The target was the bacterial putative glyoxalase superfamily protein PhnB: MEKPVEQNMTFRFELFVDDLPASIDFYHRVLQFTVGEQHSDKFTPITNGNVRIGLNLRSALRVDHPIQAVEGERLGRGIEMVLEVDDVAAMYEHVLSENWPLAAELQQRPWGLTDFRVVDPSGYYLRITSRV

The starting design was a minibinder of 81 residues: SDEEFEAVIDRKEAELRALAEEAKRIKNDPAARRKNRAKRRAVTIAVLRLRLKLWRKGGPKSKRLARRLWRLLKKYLGFGS

In silico complex, binder last:
């Protein structure tokens, strides 16, 4: 009996942001992402290792788009982006050196990993963590 | 105007060049390095915003100036690498 075809999925994010320059600055300067070539004023690809993120200008969405937020609504609710990094202490010191506010200081957690937390310029919550 | 945008870009390029030269002189001065990084952040954001304005304005001259700004981001600010 033949086995079902296995799907080898990968994952990436498309983030919708209100201030594209500010978001680019944060991911490049604070989280050390590489900023890819821009071909429009509405989209910028950023990468770090296998992490792939598209930064999308939210105001370019049509008013009835399912992702579109109402005036005053915070972005990024209902998700937590978990970035597993090689050296979480070094990343923590870098973030401090760039003077970006922490949502949580570096701490070893009850489940054995070490992490710290930041919020990006649009309200997206990030947990920067050791792997194991 | 196009001439006004070009003058602003010329000033940003000169500022980036000066900050890069300063960074070489201040390698062992943590306070000066912090100030230099803050200035580079401000110029980065200003260049990104100017590039956005040029893309919104449109037209071949504006796109040429936007591409010039991208080259500055790559050369001085590590973009695209």
């Amino acid at each position: 009996m033949e086995k079902p075809v296995e799907q080898n999925m990968t994952f990436r994010f498309e983030l919708f942001v209100d201030d594209l320059p500010a978001s680019i600055d944060f991911y490049h300067r604070v989280l050390q992402f590489t900023v890819g070539e821009q071909h429009s004023d509405k989209f910028t690809p950023i990468t770090n290792g296998n992490v792939r993120i598209g930064l999308n200008l939210r105001s370019a969405l049509r008013v009835d788009h399912p992702i579109q937020a109402v005036e005053g609504e915070r972005l990024g609710r209902g998700i937590e982006m978990v970035l597993e990094v090689d050296d979480v202490a070094a990343m923590y010191e870098h973030v401090l050196s760039e003077n970006w506010p922490l949502a949580a200081e570096l701490q070893q957690r009850p489940w054995g990993l070490t992490d710290f937390r930041v919020v990006d310029p649009s309200g997206y919550y990030l947990r920067i963590t050791s792997r194991v | 105007s196009d001439e006004e945008f070009e003058a602003v870009i010329d000033r940003k390029e000169a500022e980036l060049r000066a900050l890069a030269e300063e960074a070489k002189r201040i390698k062992n001065d943590p306070a000066a390095r912090r100030k230099n990084r803050a200035k580079r952040r401000a110029v980065t954001i200003a260049v990104l915003r100017l590039r956005l304005k040029l893309w919104r304005k449109g037209g071949p001259k504006s796109k040429r100036l936007a591409r010039r700004l991208w080259r500055l981001l790559k050369k001085y600010l590590g973009f695209g690498s």

The site comprised a helical stretch of the target, L20 to R29, with D19 just before it, and loop residues T34 to D41. Target residues S97 to W100 formed a further patch. The binder faced this surface with its second helix, W70 and L77 of its third helix, and the loop carrying F79. No measurements entered this work, and every structure and effect was predicted. Each mutant was compared with the baseline, the best design up to that point, and all swaps were made in the binder.

The complex bearing L52->K and W55->D was predicted to be looser than that of the starting design. Both original side chains had rested against target D41, so an aspartate at 55 may have introduced repulsion. The mutant could not be placed reliably on the target, leaving its contacts unknown.

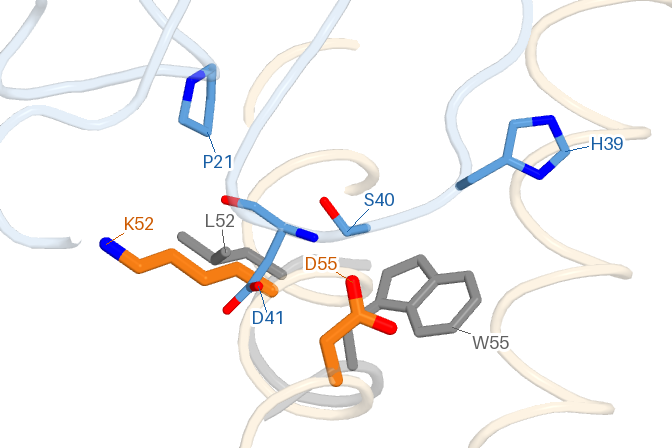
L52->K and W55->D near target P21, H39, S40 and D41, with old side chains gray, new ones orange and target residues blue. Dashes in these pictures mark polar contacts in a single prediction; the text goes by what most predictions agree on, which may be fewer bonds.

With W70->A and F79->Y, predicted engagement of the target was reduced. Binder W70 had lain across target V35, G36 and E37 and hydrogen-bonded to E37, while F79 had met target I24, H28 and V35. No dependable pose emerged, but alanine presumably could not replace the broad indole surface.

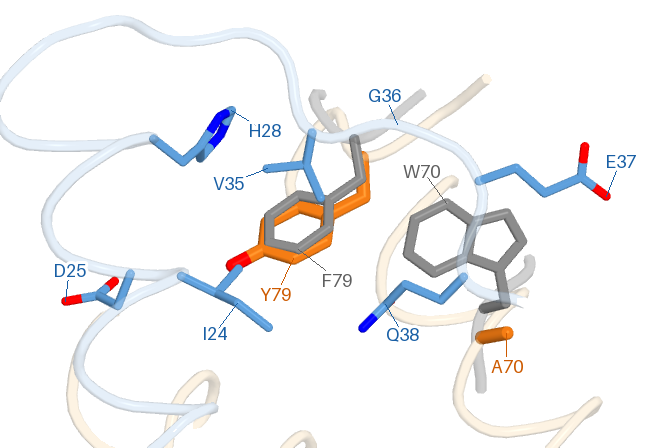
W70->A and F79->Y beside target I24, H28 and V35 to Q38.

I45->S with R56->F seemed to diminish computed affinity. Binder I45 had packed against target D25, whereas R56 had only grazed target D41 and L57. Serine offered less packing surface and phenylalanine removed a charge near an aspartate, but the binding mode was unresolved and neither swap could be singled out.

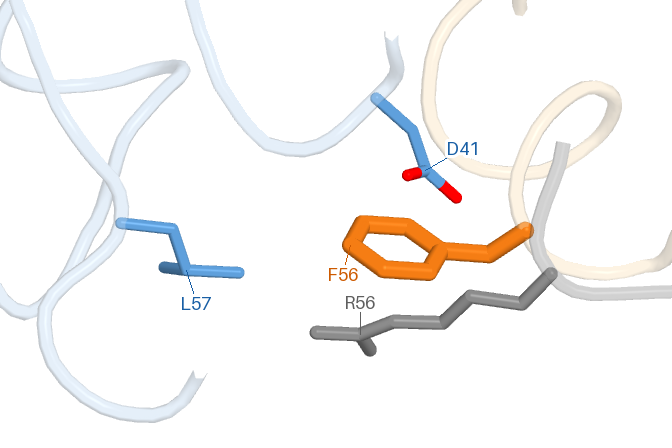
R56->F beside target D41 and L57.

The mutant carrying L52->Y and W70->Q was expected to form a looser complex. Its position on the target was uncertain. Glutamine may have lacked the flat surface that binder W70 had presented to target V35 to E37, or tyrosine may have fitted poorly where L52 had touched target D41.

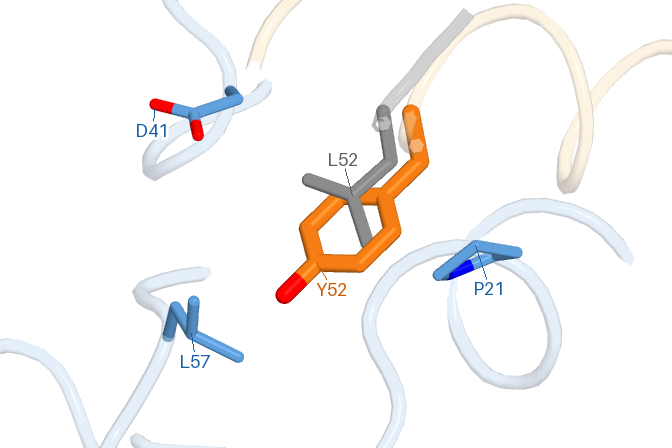
L52->Y among target P21, D41 and L57.

Modelled engagement fell with I45->R and L48->F. The original pair had packed on the target helix, I45 against target D25 and L48 against target P21 and I24. The larger replacements may have crowded that surface, although there was no trustworthy structure to confirm this.

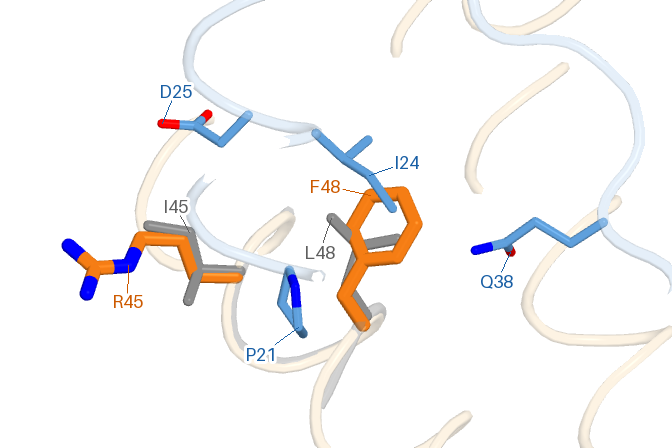
I45->R and L48->F, laid onto the baseline pose, with target P21, I24, D25 and Q38.

L48->Y with F79->Y appeared to lower predicted affinity. Both original residues had contacted target I24, so the swaps may have brought too much bulk or polarity to one nonpolar patch. The mutant did not settle into a well-defined pose.

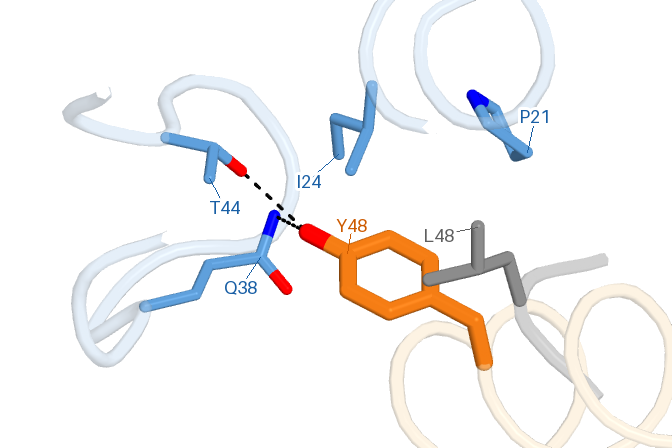
L48->Y near target P21, I24, Q38 and T44.

The complex bearing L48->F alone was computed to be looser than the baseline complex. Its geometry was uncertain, but the single swap suggested that a rigid phenyl ring suited target P21 and I24 less well than the smaller leucine.

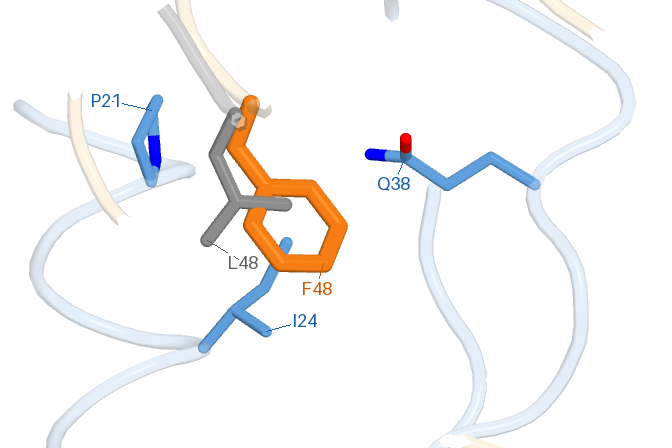
L48->F against target P21, I24 and Q38.

The predicted effect of I45->N and F79->N was reduced engagement. Small polar amides replaced the hydrophobic side chains that had covered target D25 and target I24, H28 and V35, respectively. Lost packing was a plausible cause, though the new contacts could not be established.

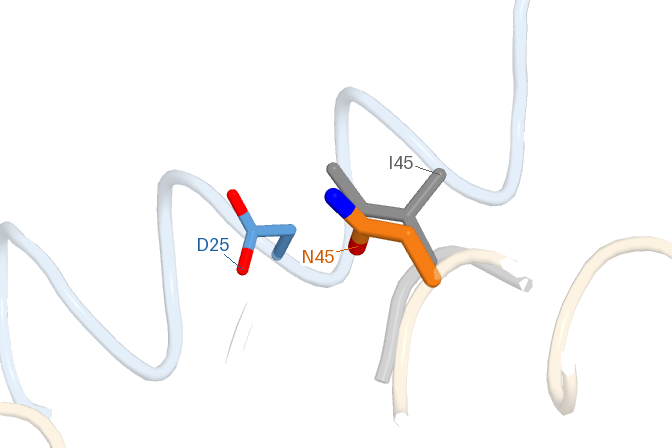
I45->N, superimposed on the baseline pose, beside target D25.

F79->Y alone seemed to enhance predicted affinity greatly, and this mutant became the baseline. Tyrosine kept the same target partners, I24, H28 and V35, so local contacts did not explain the gain. Elsewhere, binder R37 gained a hydrogen bond to the backbone of target S97, R51 exchanged one with target Q38 for one with H39, and W70 also reached target H39. Binder W55 left target D41, and L77 lost its backbone bond to target H28. In hindsight, W70->A and L48->Y were the likelier causes of the losses in the earlier pairings with this swap.

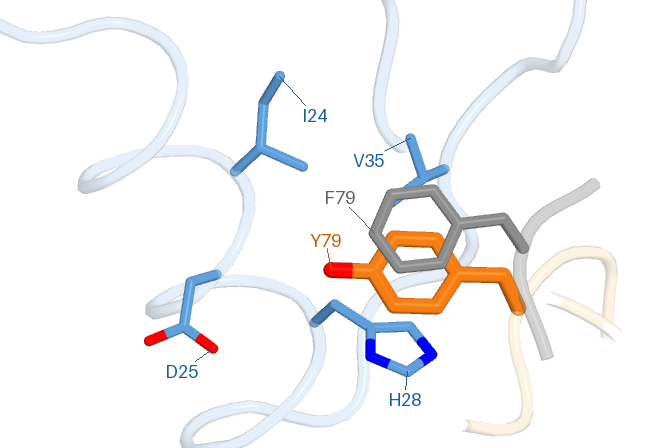
F79->Y with target I24, D25, H28 and V35.

On the baseline carrying Y79, L48->F was predicted to loosen the complex. The ring retained target P21 and I24 and added Q38, with which binder R51 and W55 also formed contacts. However, binder I45 lost target D25, and the hydrogen bonds to target S97 and H39 disappeared. The extra bulk may have shifted the binder at the expense of other interactions.

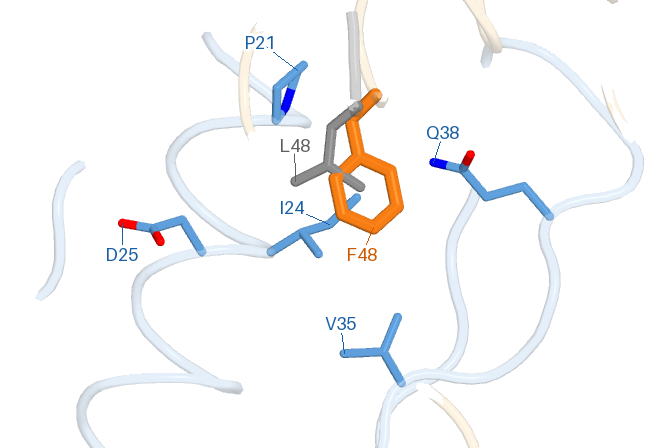
L48->F amid target P21, I24, D25, V35 and Q38.

Computed engagement improved with L48->H and G59->T, and both were carried forward. Histidine packed on target P21 and I24 as leucine had, while binder position 59, in a loop, made no lasting target contact with either residue. The smaller, more polar ring may have fitted where phenylalanine had not, or threonine may have stiffened the loop. The contacts gave no explanation, since binder R51 and W70 lost target H39 and Y79 lost target I24.

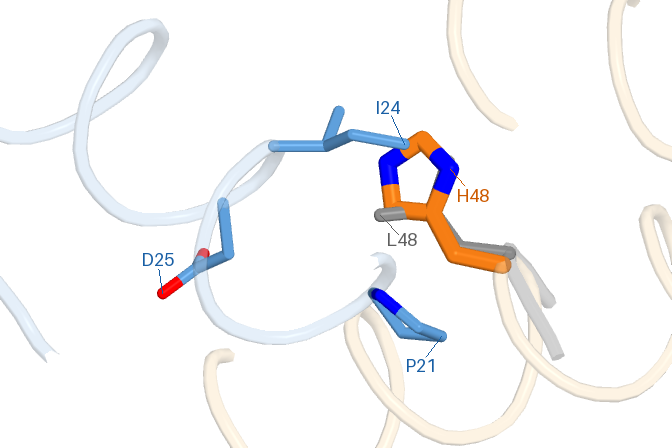
L48->H beside target P21, I24 and D25.

R37->P with L77->Y seemed to diminish modelled affinity sharply. Binder R37 had formed a salt bridge with target E98 and a hydrogen bond to the backbone of target S97, while L77 had scarcely reached target H28. No reliable pose was obtained. Proline could supply neither of the arginine's interactions and may also have distorted the second helix.

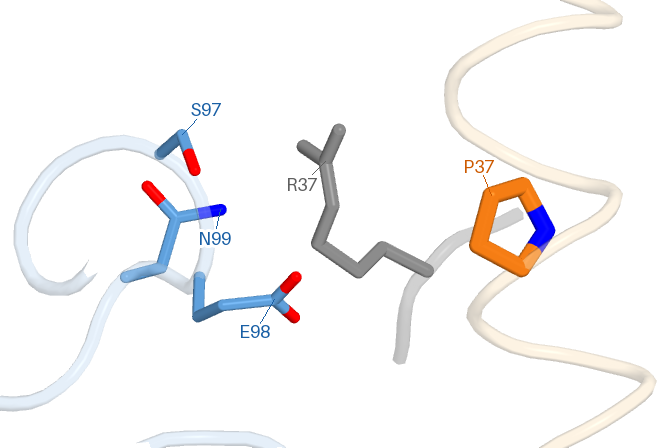
R37->P near target S97, E98 and N99.

The complex bearing R34->Y and W55->Q was expected to be much looser. Tyrosine packed on target N99, which arginine had only brushed, and binder R40 gained a salt bridge with target E98. Glutamine, however, merely skimmed target Q38 and S40, whereas tryptophan had packed on target H39. That loss may have outweighed the gains, although the swaps were not separated.

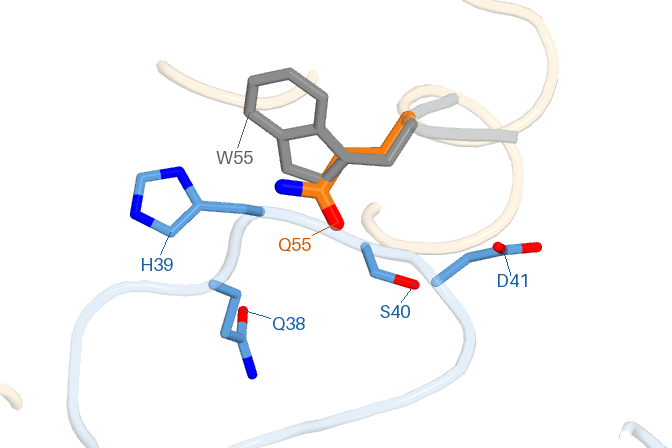
W55->Q alongside target Q38, H39, S40 and D41.

Predicted engagement rose greatly with R37->A and L52->F, which gave the new baseline. Binder L52 had by then been touching target L20, P21 and D41, and phenylalanine added target I24, H39 and S40, spanning helix and loop. Alanine gave up the arginine's polar bonds but still packed on target E98, whose salt bridge passed to binder R40. Binder R34 and R41 gained packing on target N99 and W100, respectively, while R41 lost its salt bridge to target D25 and R56 its packing on target D41. Better filling by the ring was a plausible explanation, but neither swap was tested alone.

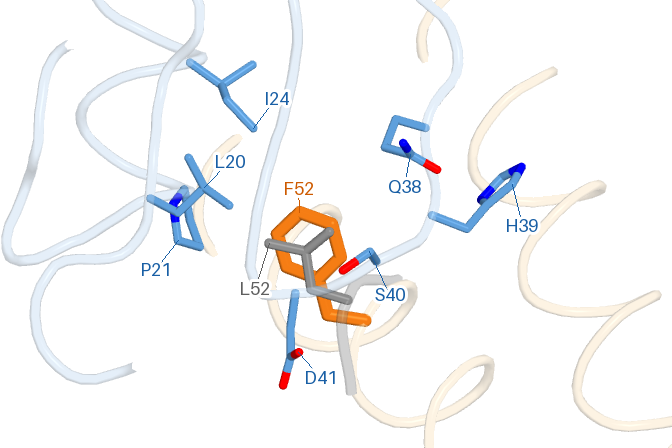
L52->F among target L20, P21, I24 and Q38 to D41.

W55->S appeared to weaken predicted affinity. Serine hardly reached target H39, against which tryptophan had packed, and renewed contact between binder R56 and target D41 did not compensate. The position seemed to need a large side chain to cover the histidine.

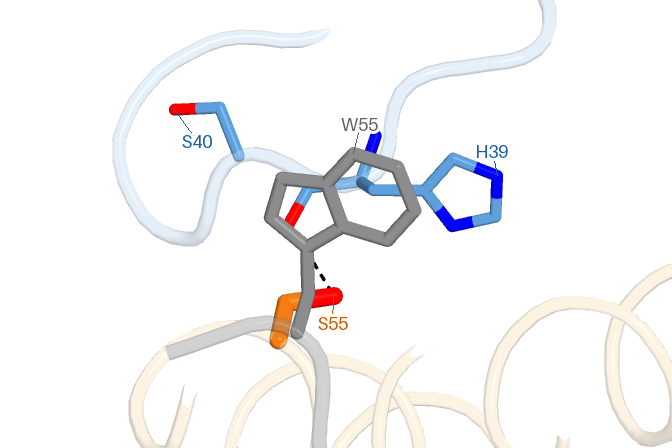
W55->S next to target H39 and S40.

With R49->Y and G78->Y, the complex was computed to be far looser. Binder R49 had formed a salt bridge with target D19 and packed on target P21, whereas G78 had made only marginal contact with target H28. The mutant had no credible pose. Loss of the charge pair or of glycine's flexibility in the loop could have been responsible.

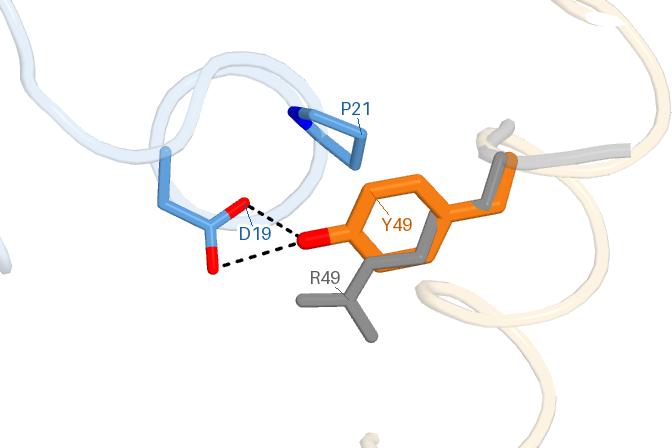
R49->Y facing target D19 and P21.

Modelled engagement dropped steeply with R49->N and Y79->Q. Asparagine could not reproduce the salt bridge to target D19, and glutamine lacked the ring that had covered target I24, H28 and V35. Either loss may have mattered, and the arrangement of the complex remained undetermined.

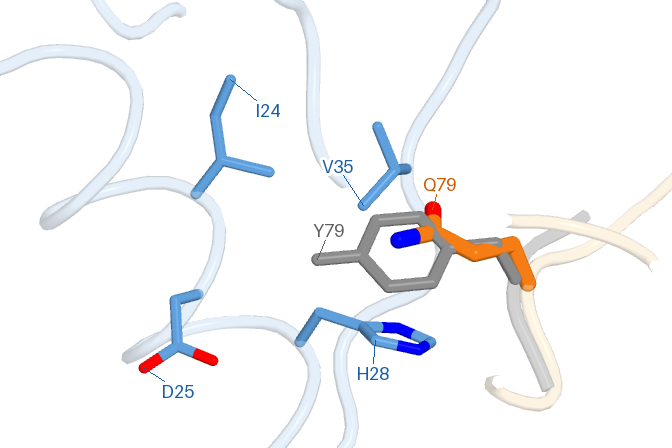
Y79->Q near target I24, D25, H28 and V35.

R51->Q seemed to diminish predicted affinity severely. Arginine had hydrogen-bonded to target H39 and the backbone of Q38, whereas glutamine bonded only to Q38. Binder F52, W55 and W70 gained packing along that loop, but A37 and R40 lost target E98, and binder T44 lost target D25. The long arginine may therefore have helped to position the whole helix.

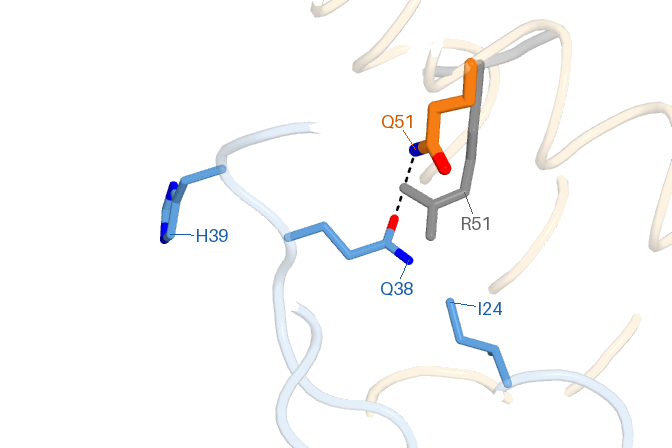
R51->Q with target I24, Q38 and H39.

The best design carried R37->A, L48->H, L52->F, G59->T and F79->Y. It was predicted to bind far better than the starting design, and its interface was modelled with confidence.

Its sequence was: SDEEFEAVIDRKEAELRALAEEAKRIKNDPAARRKNAAKRRAVTIAVHRLRFKLWRKGTPKSKRLARRLWRLLKKYLGYGS

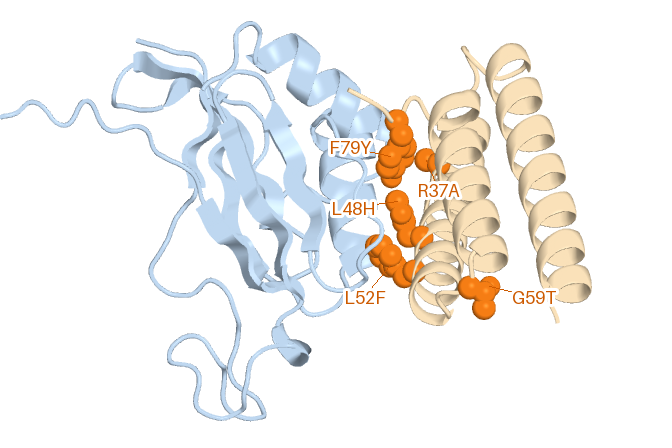
The final complex, with the target pale blue, the binder pale orange and side chains differing from the start as orange spheres.

Overall, the predictions favored aromatic packing across the target's helix and adjoining loop, supported by arginines at polar sites. The clearest preferences, each resting on a single swap, were for tyrosine at binder position 79 against target I24, H28 and V35, arginine at 51 bonding to target Q38 and H39, and tryptophan at 55 covering target H39. Paired swaps gave less direct support for phenylalanine at binder position 52 between the target's helix and loop, tryptophan at 70 along target V35 to E37, arginine at 49 opposite target D19, and isoleucine at 45. Histidine was accommodated at binder position 48, as was alanine at 37 when R40 paired with target E98. The predictions disfavored phenylalanine, and probably tyrosine, at 48, as well as mutants that put proline in the second helix or replaced the interface's aromatic residues, R49 or R51 with smaller polar side chains.